The target is the probable chemoreceptor glutamine deamidase CheD from Bacteria division WOR-3, possibly just one domain of it. Its site is mostly loops, mixing hydrophobic side chains with exposed backbone.

Target sequence: MESKRVGIGEICVRQGEALLSANGVGSCIVIILYESEKRVGGLAHCLLPTGDNESFKYPKGAIKGMLQRMEKMGADMKQIVAKLVGGASMFSGFKGQKIGERNVIETRRELNDLGIPIVAEDVFGNWGRTIFFNVNNGEVRVRSFQHGEKVL

Starting design, an 89-residue helical minibinder: MTLEEKKEIAVKLYKKGYKAYKGDSDDDTGFDIDDLSKEEARDMIEFLRNMADSGDYSLIAEATGYNDSEEIYEGIIYDAYFALQDILQ

Predicted starting complex, target first:
Amino acid sequence: MESKRVGIGEICVRQGEALLSANGVGSCIVIILYESEKRVGGLAHCLLPTGDNESFKYPKGAIKGMLQRMEKMGADMKQIVAKLVGGASMFSGFKGQKIGERNVIETRRELNDLGIPIVAEDVFGNWGRTIFFNVNNGEVRVRSFQHGEKVL
Amino acid sequence: MTLEEKKEIAVKLYKKGYKAYKGDSDDDTGFDIDDLSKEEARDMIEFLRNMADSGDYSLIAEATGYNDSEEIYEGIIYDAYFALQDILQ
Repeated sequence: MESKRVGIGEICVRQGEALLSANGVGSCIVIILYESEKRVGGLAHCLLPTGDNESFKYPKGAIKGMLQRMEKMGADMKQIVAKLVGGASMFSGFKGQKIGERNVIETRRELNDLGIPIVAEDVFGNWGRTIFFNVNNGEVRVRSFQHGEKVL
Repeated sequence: MTLEEKKEIAVKLYKKGYKAYKGDSDDDTGFDIDDLSKEEARDMIEFLRNMADSGDYSLIAEATGYNDSEEIYEGIIYDAYFALQDILQ
């Protein structure tokens, strides 16, 4: 099975037998888009909630980029669903980290505006996550040191 | 701030973020991010941004002895950067 680690500010779209992953997810938002009939899926590792619409550091740019690549691979755009992971607050000093919350809120807003349903989330909290997305079956595994492993 | 003070605080910020990343709430470093003045926070924001822009985390790796992937270094450094920005509002 092909394996690809998606870094901060990057996106990756694959079809069929592939495993996409993201490490070091604190306040960043990981956005997974999946079309199950064609088994076309993408993973984005976004750093900031708003900015240049052409940059994959932001949800809006990353979602647009993934959707364009998924369409080229034959995905049925009306069948795409989303899963979200991240948006933690890693430093709990003065009122916590606002950026994590904003990443989640802005991502939800963008997906809602596009009519893409969010079918699962593992967001907020105050710990780091590692994500594994199996494009072949759509499963998202979220691993943490003290909160175990979840399947989304 | 002197260069040596910036390096020392960067290592403390990373260690604090690394413990949070692992889900470890037992933080006995004695360092509190809220103890930084706004001027110190501005200095550290610039220092961490330069580190992330360069992708050179050797200062952290040497001081901590940690052997993590570049993504973990980068993610934690960005989280510290954002926490410092929150001090400035």

All structures and binding outcomes here are computed, not measured. Each trial mutates the baseline, the best binder so far.

Binder Tyr78 rests on target Leu47, while binder Asp79 hydrogen-bonds to target Ser27 and Gln97 and touches Met90 and Phe91. Does p.Tyr78Val/p.Asp79Tyr make binding tighter, looser or the same?

Prediction: Much looser, with no reliable pose. Valine shortens the reach toward the target's leucine, and tyrosine probably cannot reproduce the compact carboxylate's hydrogen bonds.

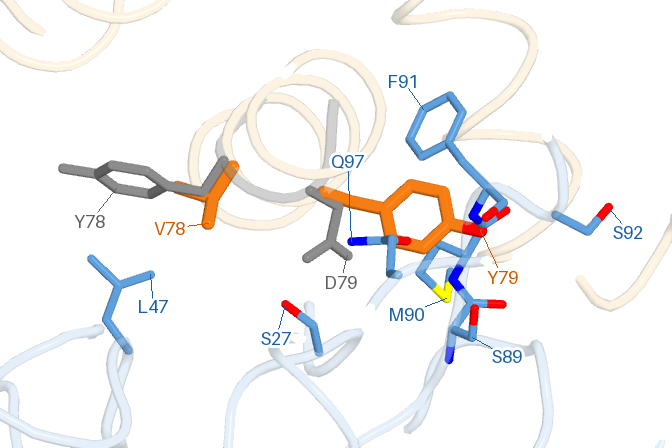
Binder p.Tyr78Val/p.Asp79Tyr is overlaid on the baseline pose near target Ser27 and Leu47, with old side chains gray, new ones orange and target residues blue. Only one of the repeated predictions is pictured each time, with dashes for its possible hydrogen bonds; the description keeps to bonds found in a majority of the models.

In the binder's fourth helix, Glu71 forms a salt bridge with target Arg5 and touches Asn23, and Glu74 meets target Ile8. What is the net effect of p.Glu71Leu/p.Glu74Phe?

Prediction: A large loss in binding, with no dependable placement. Leucine cannot pair with arginine, and any added hydrophobic contact apparently fails to compensate.

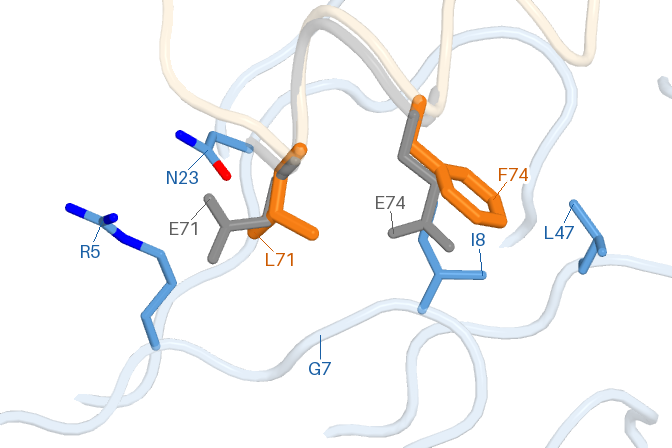
Binder p.Glu71Leu/p.Glu74Phe appears with target Arg5, Ile8 and Asn23.

Binder Lys16 touches target Phe91, Asp34 touches target Phe94, Ser69 grazes target Arg5 and Asn23, and Asp79 bonds to target Ser27. Is p.Lys16Asp/p.Asp34Glu/p.Ser69Ala/p.Asp79His favourable or unfavourable?

Prediction: Strongly unfavourable, leaving the pose uncertain. Losing the Asp79 carboxylate is a plausible cause, though the other mutations may contribute.

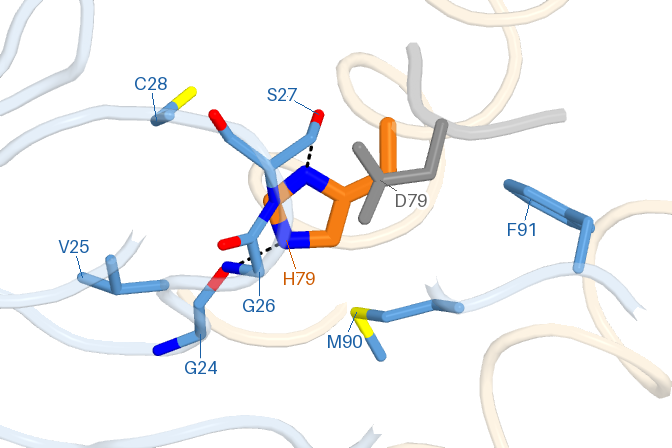
Binder p.Asp79His is shown by target Ser27, Met90 and Phe91.

Binder Glu71 and Glu74 face target Arg5 and Ile8. What is the verdict on p.Glu71Arg/p.Glu74Arg?

Prediction: Far looser, with no convincing complex. Reversing both charges probably turns attraction to the target's arginine into repulsion.

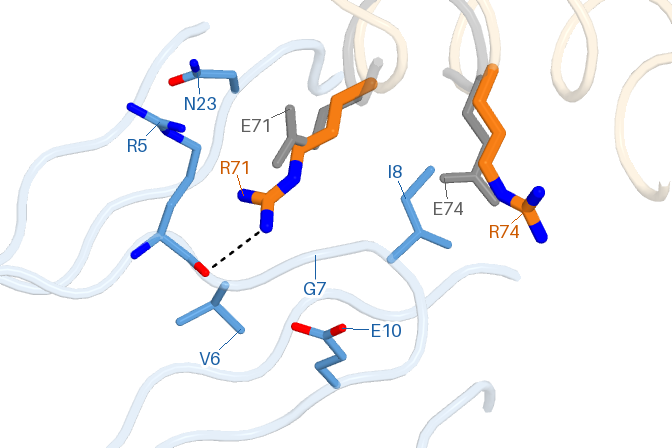
Binder p.Glu71Arg/p.Glu74Arg appears with target Arg5 and Ile8.

Binder Tyr78 and Phe82 share target Leu47, with Phe82 also reaching target Leu48 and Ile99. Between them, Asp79 bonds to target Ser27 and Ala80 touches target Phe91. What does p.Tyr78Arg/p.Asp79Ser/p.Ala80Thr/p.Phe82Tyr do to binding overall?

Prediction: A heavy net loss, and no trustworthy pose. Polar groups now face hydrophobic surfaces, and serine may be too short to replace aspartate.

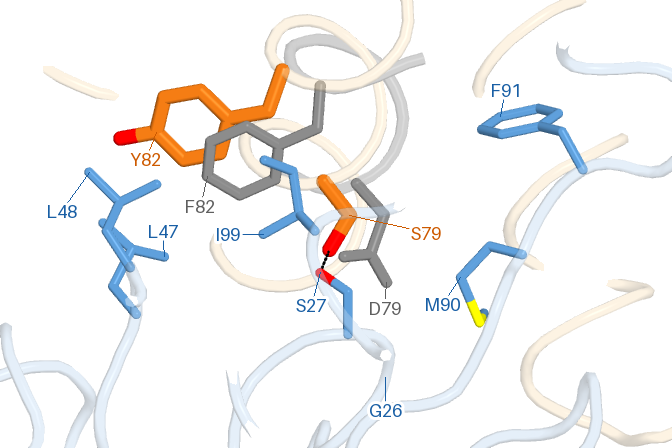
Binder p.Asp79Ser and p.Phe82Tyr are shown near target Ser27, Leu47, Leu48 and Ile99.

Binder Tyr78, Ala80 and Phe82 cover hydrophobic target residues, and Asp86 hydrogen-bonds to the backbone of target Lys98. Does p.Tyr78Asn/p.Ala80His/p.Phe82Thr/p.Asp86Pro favour binding?

Prediction: Very unfavourable, with no settled placement. Two aromatic rings disappear, histidine may crowd the interface, and proline could distort the helix.

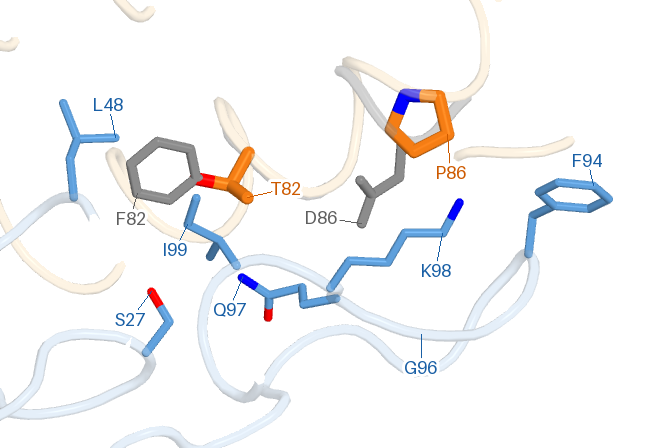
Binder p.Phe82Thr and p.Asp86Pro are overlaid on the baseline pose near target Leu48, Lys98 and Ile99.

Binder Leu13 grazes target Phe91, Asp24 grazes target Gln146, Glu74 contacts target Ile8, and Gly75 just reaches target Ile8 and Gly24. Is p.Leu13Trp/p.Asp24Arg/p.Glu74Phe/p.Gly75Trp tighter, looser or the same?

Prediction: Much looser, with the pose unresolved. Every replacement is larger, and tryptophan may well overfill the space beside Gly75.

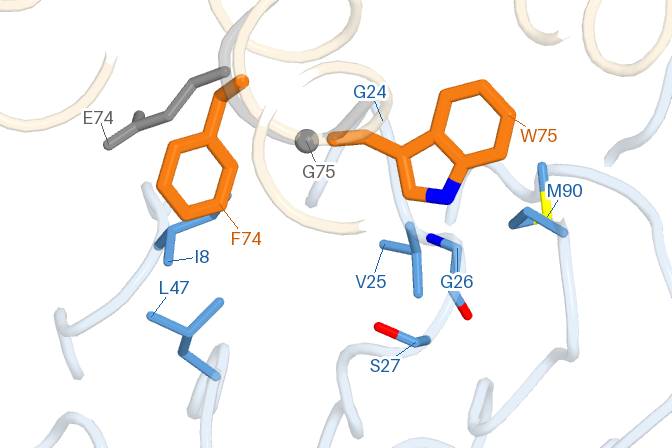
Binder p.Gly75Trp and p.Glu74Phe are overlaid on the baseline pose near target Ile8 and Gly24.

Binder Glu71 pairs with target Arg5, and Asp86 bonds to the backbone of target Lys98. What is the net effect of p.Glu71Asp/p.Asp86Glu?

Prediction: A net gain in binding, making this the baseline. Asp71 keeps the salt bridge, while Glu86 rests against target Lys98 without the hydrogen bond. Binder Tyr21 gains a bond to the backbone of target Gly24, Tyr78 reaches target Ile8, and Asp79 fits closer against target Ser27. Keeping both charges while changing their reach may seat the binder better, though neither mutation is tested alone.

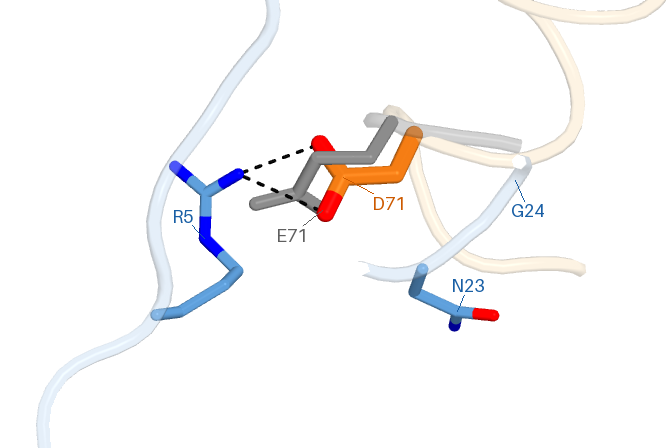
Binder p.Glu71Asp is shown with target Arg5, Asn23 and Gly24.

Binder Leu13 grazes target Phe91 and Lys16 lies against it, Asp34 touches target Phe94 and bonds to its backbone, and Gln89 brushes target Lys95. Is p.Leu13Arg/p.Lys16Leu/p.Asp34Asn/p.Gln89Leu favourable or unfavourable?

Prediction: Strongly unfavourable, with no reliable complex. The mutations may disturb the binder's fold or its cover over the target's phenylalanines; the contacts identify no single cause.

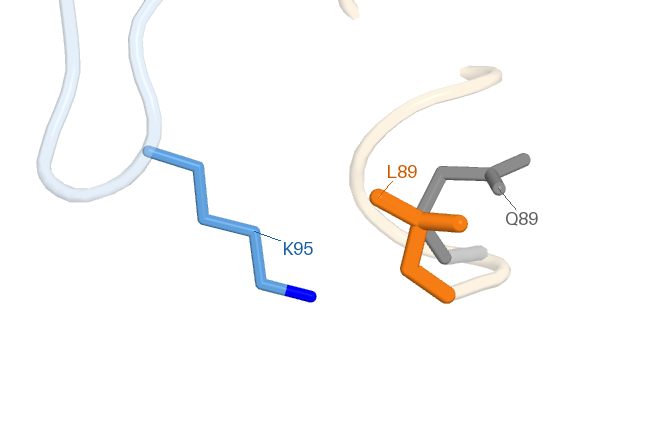
Binder p.Gln89Leu is overlaid on the baseline pose beside target Lys95.

Binder Tyr78 now spans target Ile8 and Leu47, and Asp79 bonds to both backbone and side chain of target Ser27. What is the verdict on p.Tyr78Met/p.Asp79Met?

Prediction: Far looser, with no dependable pose. Methionine offers neither a flat ring nor strong hydrogen bonds, so hydrophobicity alone seems insufficient.

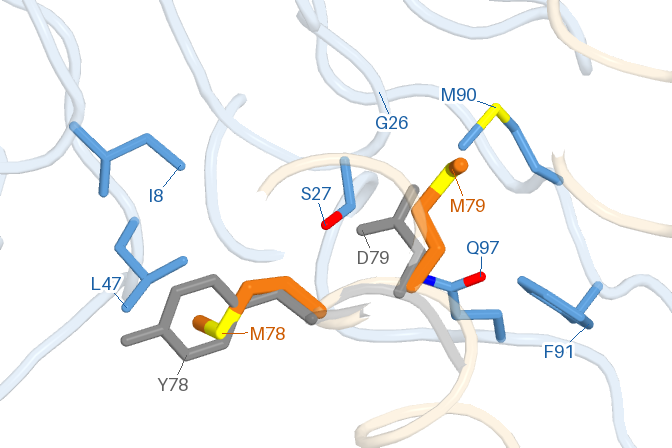
Binder p.Tyr78Met/p.Asp79Met is overlaid on the baseline pose near target Ile8, Ser27 and Leu47.

Binder Lys22 lies against target Phe145, and Ile76 skims target Met90 and Phe91. How does binding change overall with p.Lys22Arg/p.Ile76Trp?

Prediction: A large net loss. Arg22 keeps its contact, but Trp76 finds no lasting partner. Binder Tyr21 loses target Phe145 and its backbone bond to target Gly128, and Glu74 leaves target Ile8. The bulky tryptophan may shift the binder's helices.

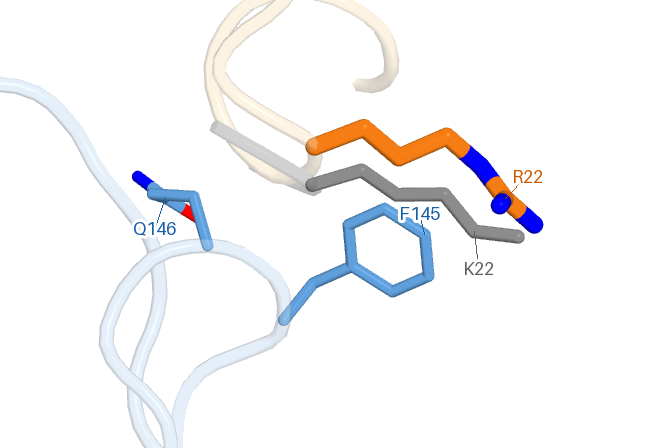
Binder p.Lys22Arg is shown by target Phe145 and Gln146.

Binder Glu74 contacts target Ile8, and Asp79 bonds to target Ser27. Does p.Glu74Phe/p.Asp79Asn help or hinder binding?

Prediction: Very unfavourable, leaving the placement uncertain. Asparagine keeps aspartate's shape without its charge, which may weaken the hydrogen bonds. However, every variant carrying Phe74 has also fared badly.

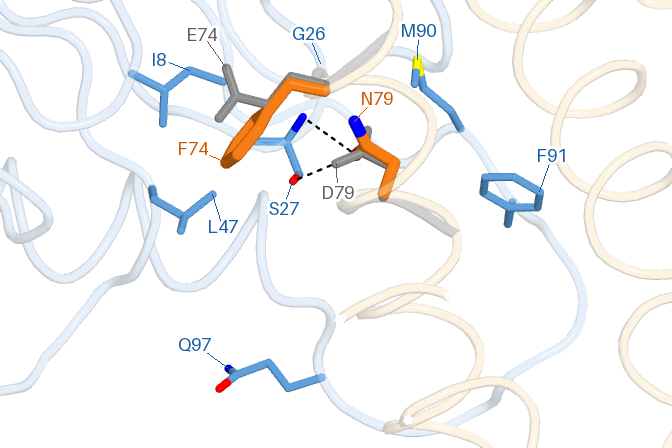
Binder p.Glu74Phe/p.Asp79Asn appears with target Ile8 and Ser27.

Binder Lys22 meets target Phe145, Asp71 pairs with target Arg5, Ile72 grazes target Asn23 and Gly24, and Ala80 touches target Phe91. Is p.Lys22Phe/p.Asp71Asn/p.Ile72Leu/p.Ala80Gly tighter, looser or the same?

Prediction: Much looser. Asn71 bonds to target Asn23 but loses the salt bridge, and the other new residues make only glancing contact. Binder Ala20 takes over Tyr21's backbone bond to target Gly128, and Leu13 settles on target Phe91, while Tyr21 leaves target Phe145 and Tyr78 leaves target Ile8. Together, these suggest the binder has slipped.

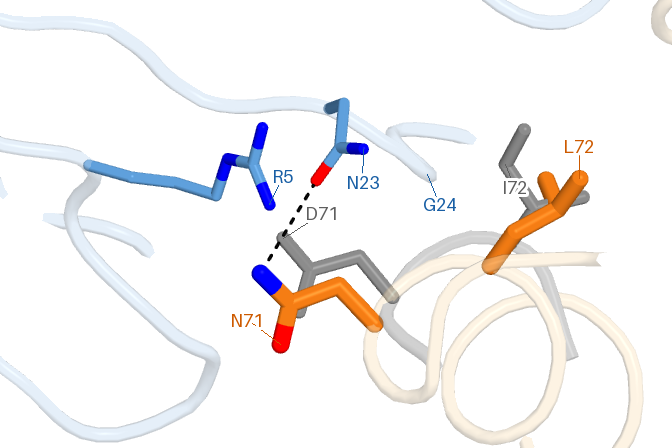
Binder p.Asp71Asn and p.Ile72Leu are shown by target Arg5, Asn23 and Gly24.

Binder Gly75 only just reaches target Ile8 and Gly24, and Tyr81 has no stable target contact. What is the net effect of p.Gly75Thr/p.Tyr81Lys?

Prediction: A net gain in binding, and both mutations join the baseline. Thr75 hydrogen-bonds to the backbone of target Gly24 and nestles against Gly24 and Val25, while Lys81 has no steady partner. A small hydroxyl-bearing side chain probably suits this gap, although an indirect effect of Lys81 remains possible.

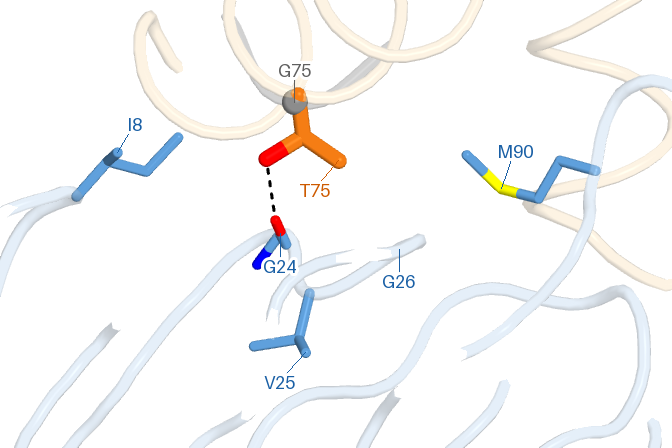
Binder p.Gly75Thr is shown by target Gly24, Val25 and Gly26.

Binder Lys22 touches target Phe145, Ser69 bonds to target Asn23, Asp79 bonds to target Ser27, and Ala80 touches target Phe91. Is p.Lys22Met/p.Ser69Leu/p.Asp79Glu/p.Ala80Gly favourable or unfavourable?

Prediction: Unfavourable. Met22 keeps its contact, and Glu79 retains the bonds to target Ser27 while reaching target Gly26 and Gln97. But Leu69 loses its hydrogen bond, Gly80 hardly reaches its partner, and Thr75 leaves target Val25. The retained carboxylate may explain why this loss is milder than with other replacements of Asp79.

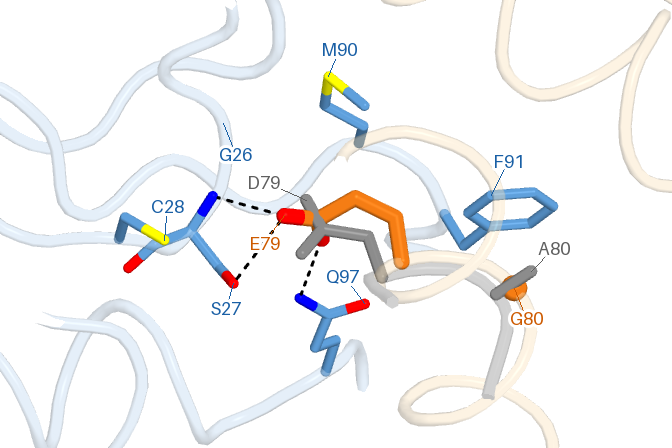
Binder p.Asp79Glu and p.Ala80Gly appear with target Ser27, Phe91 and Gln97.

Binder Lys22 rests on target Phe145, while Tyr18, Asp26 and Glu62 make no lasting target contact. What is the verdict on p.Tyr18Arg/p.Lys22Arg/p.Asp26Lys/p.Glu62Asp?

Prediction: Tighter, so all four are kept. Arg22 still lies on target Phe145, the other three gain no steady partner, and Thr75 loses target Val25. The contacts do not explain the gain. Arginine's presence here does suggest that Trp76 caused the earlier loss with p.Lys22Arg/p.Ile76Trp.

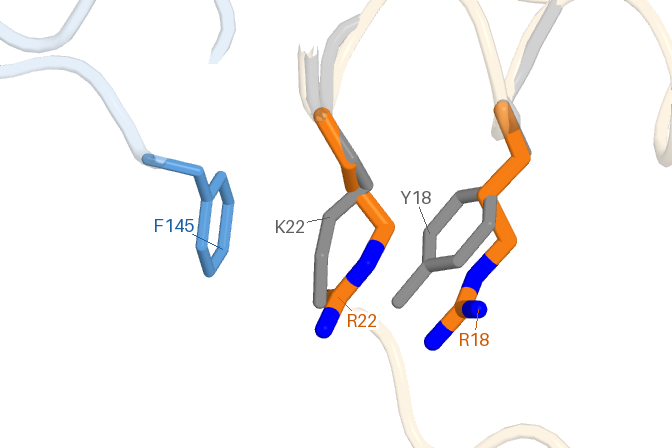
Binder p.Lys22Arg and p.Tyr18Arg are shown with target Phe145.

This design is the overall best, with a confidently modelled interface and far better predicted binding than the start. It carries p.Tyr18Arg/p.Lys22Arg/p.Asp26Lys/p.Glu62Asp/p.Glu71Asp/p.Gly75Thr/p.Tyr81Lys/p.Asp86Glu.

Final sequence: MTLEEKKEIAVKLYKKGRKAYRGDSKDDTGFDIDDLSKEEARDMIEFLRNMADSGDYSLIADATGYNDSEDIYETIIYDAKFALQEILQ

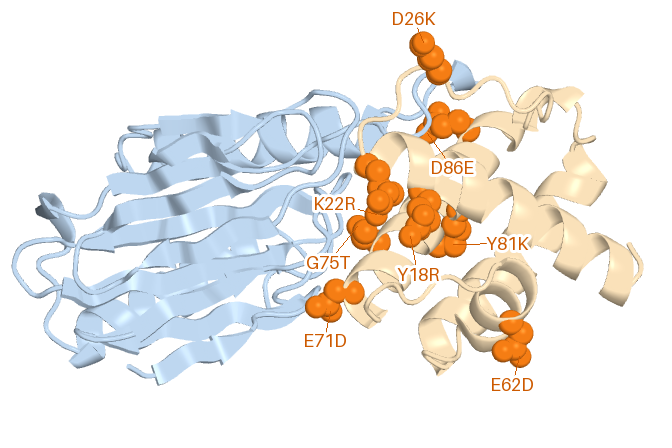
The final complex shows the target in pale blue, the binder in pale orange and the mutated side chains as orange spheres.

What does this target want from a binder? The predictions favour a fourth helix combining well-placed polar groups with aromatic cover. That means an acid at binder position 71 for target Arg5, threonine at 75 for the backbone of target Gly24 and Gly26, and aspartate at 79 for target Ser27. Binder Tyr78 and Phe82 cover target Ile8, Leu47, Leu48 and Ile99, while small alanines at 80 and 83 fit against target Phe91.

On the first helix, the favoured designs keep Lys16 on target Phe91, Ala20 and Tyr21 on target Met90, Tyr21's backbone bonded to target Gly128, and lysine or arginine at 22 on target Phe145. Binder Ile33 and Asp34 cover target Phe94.

The predictions argue against removing the charge at binder position 71 or 79, stripping the rings from 78 and 82, and placing bulky aromatics at 74 to 76. Since every trial combines mutations, these preferences remain inferences.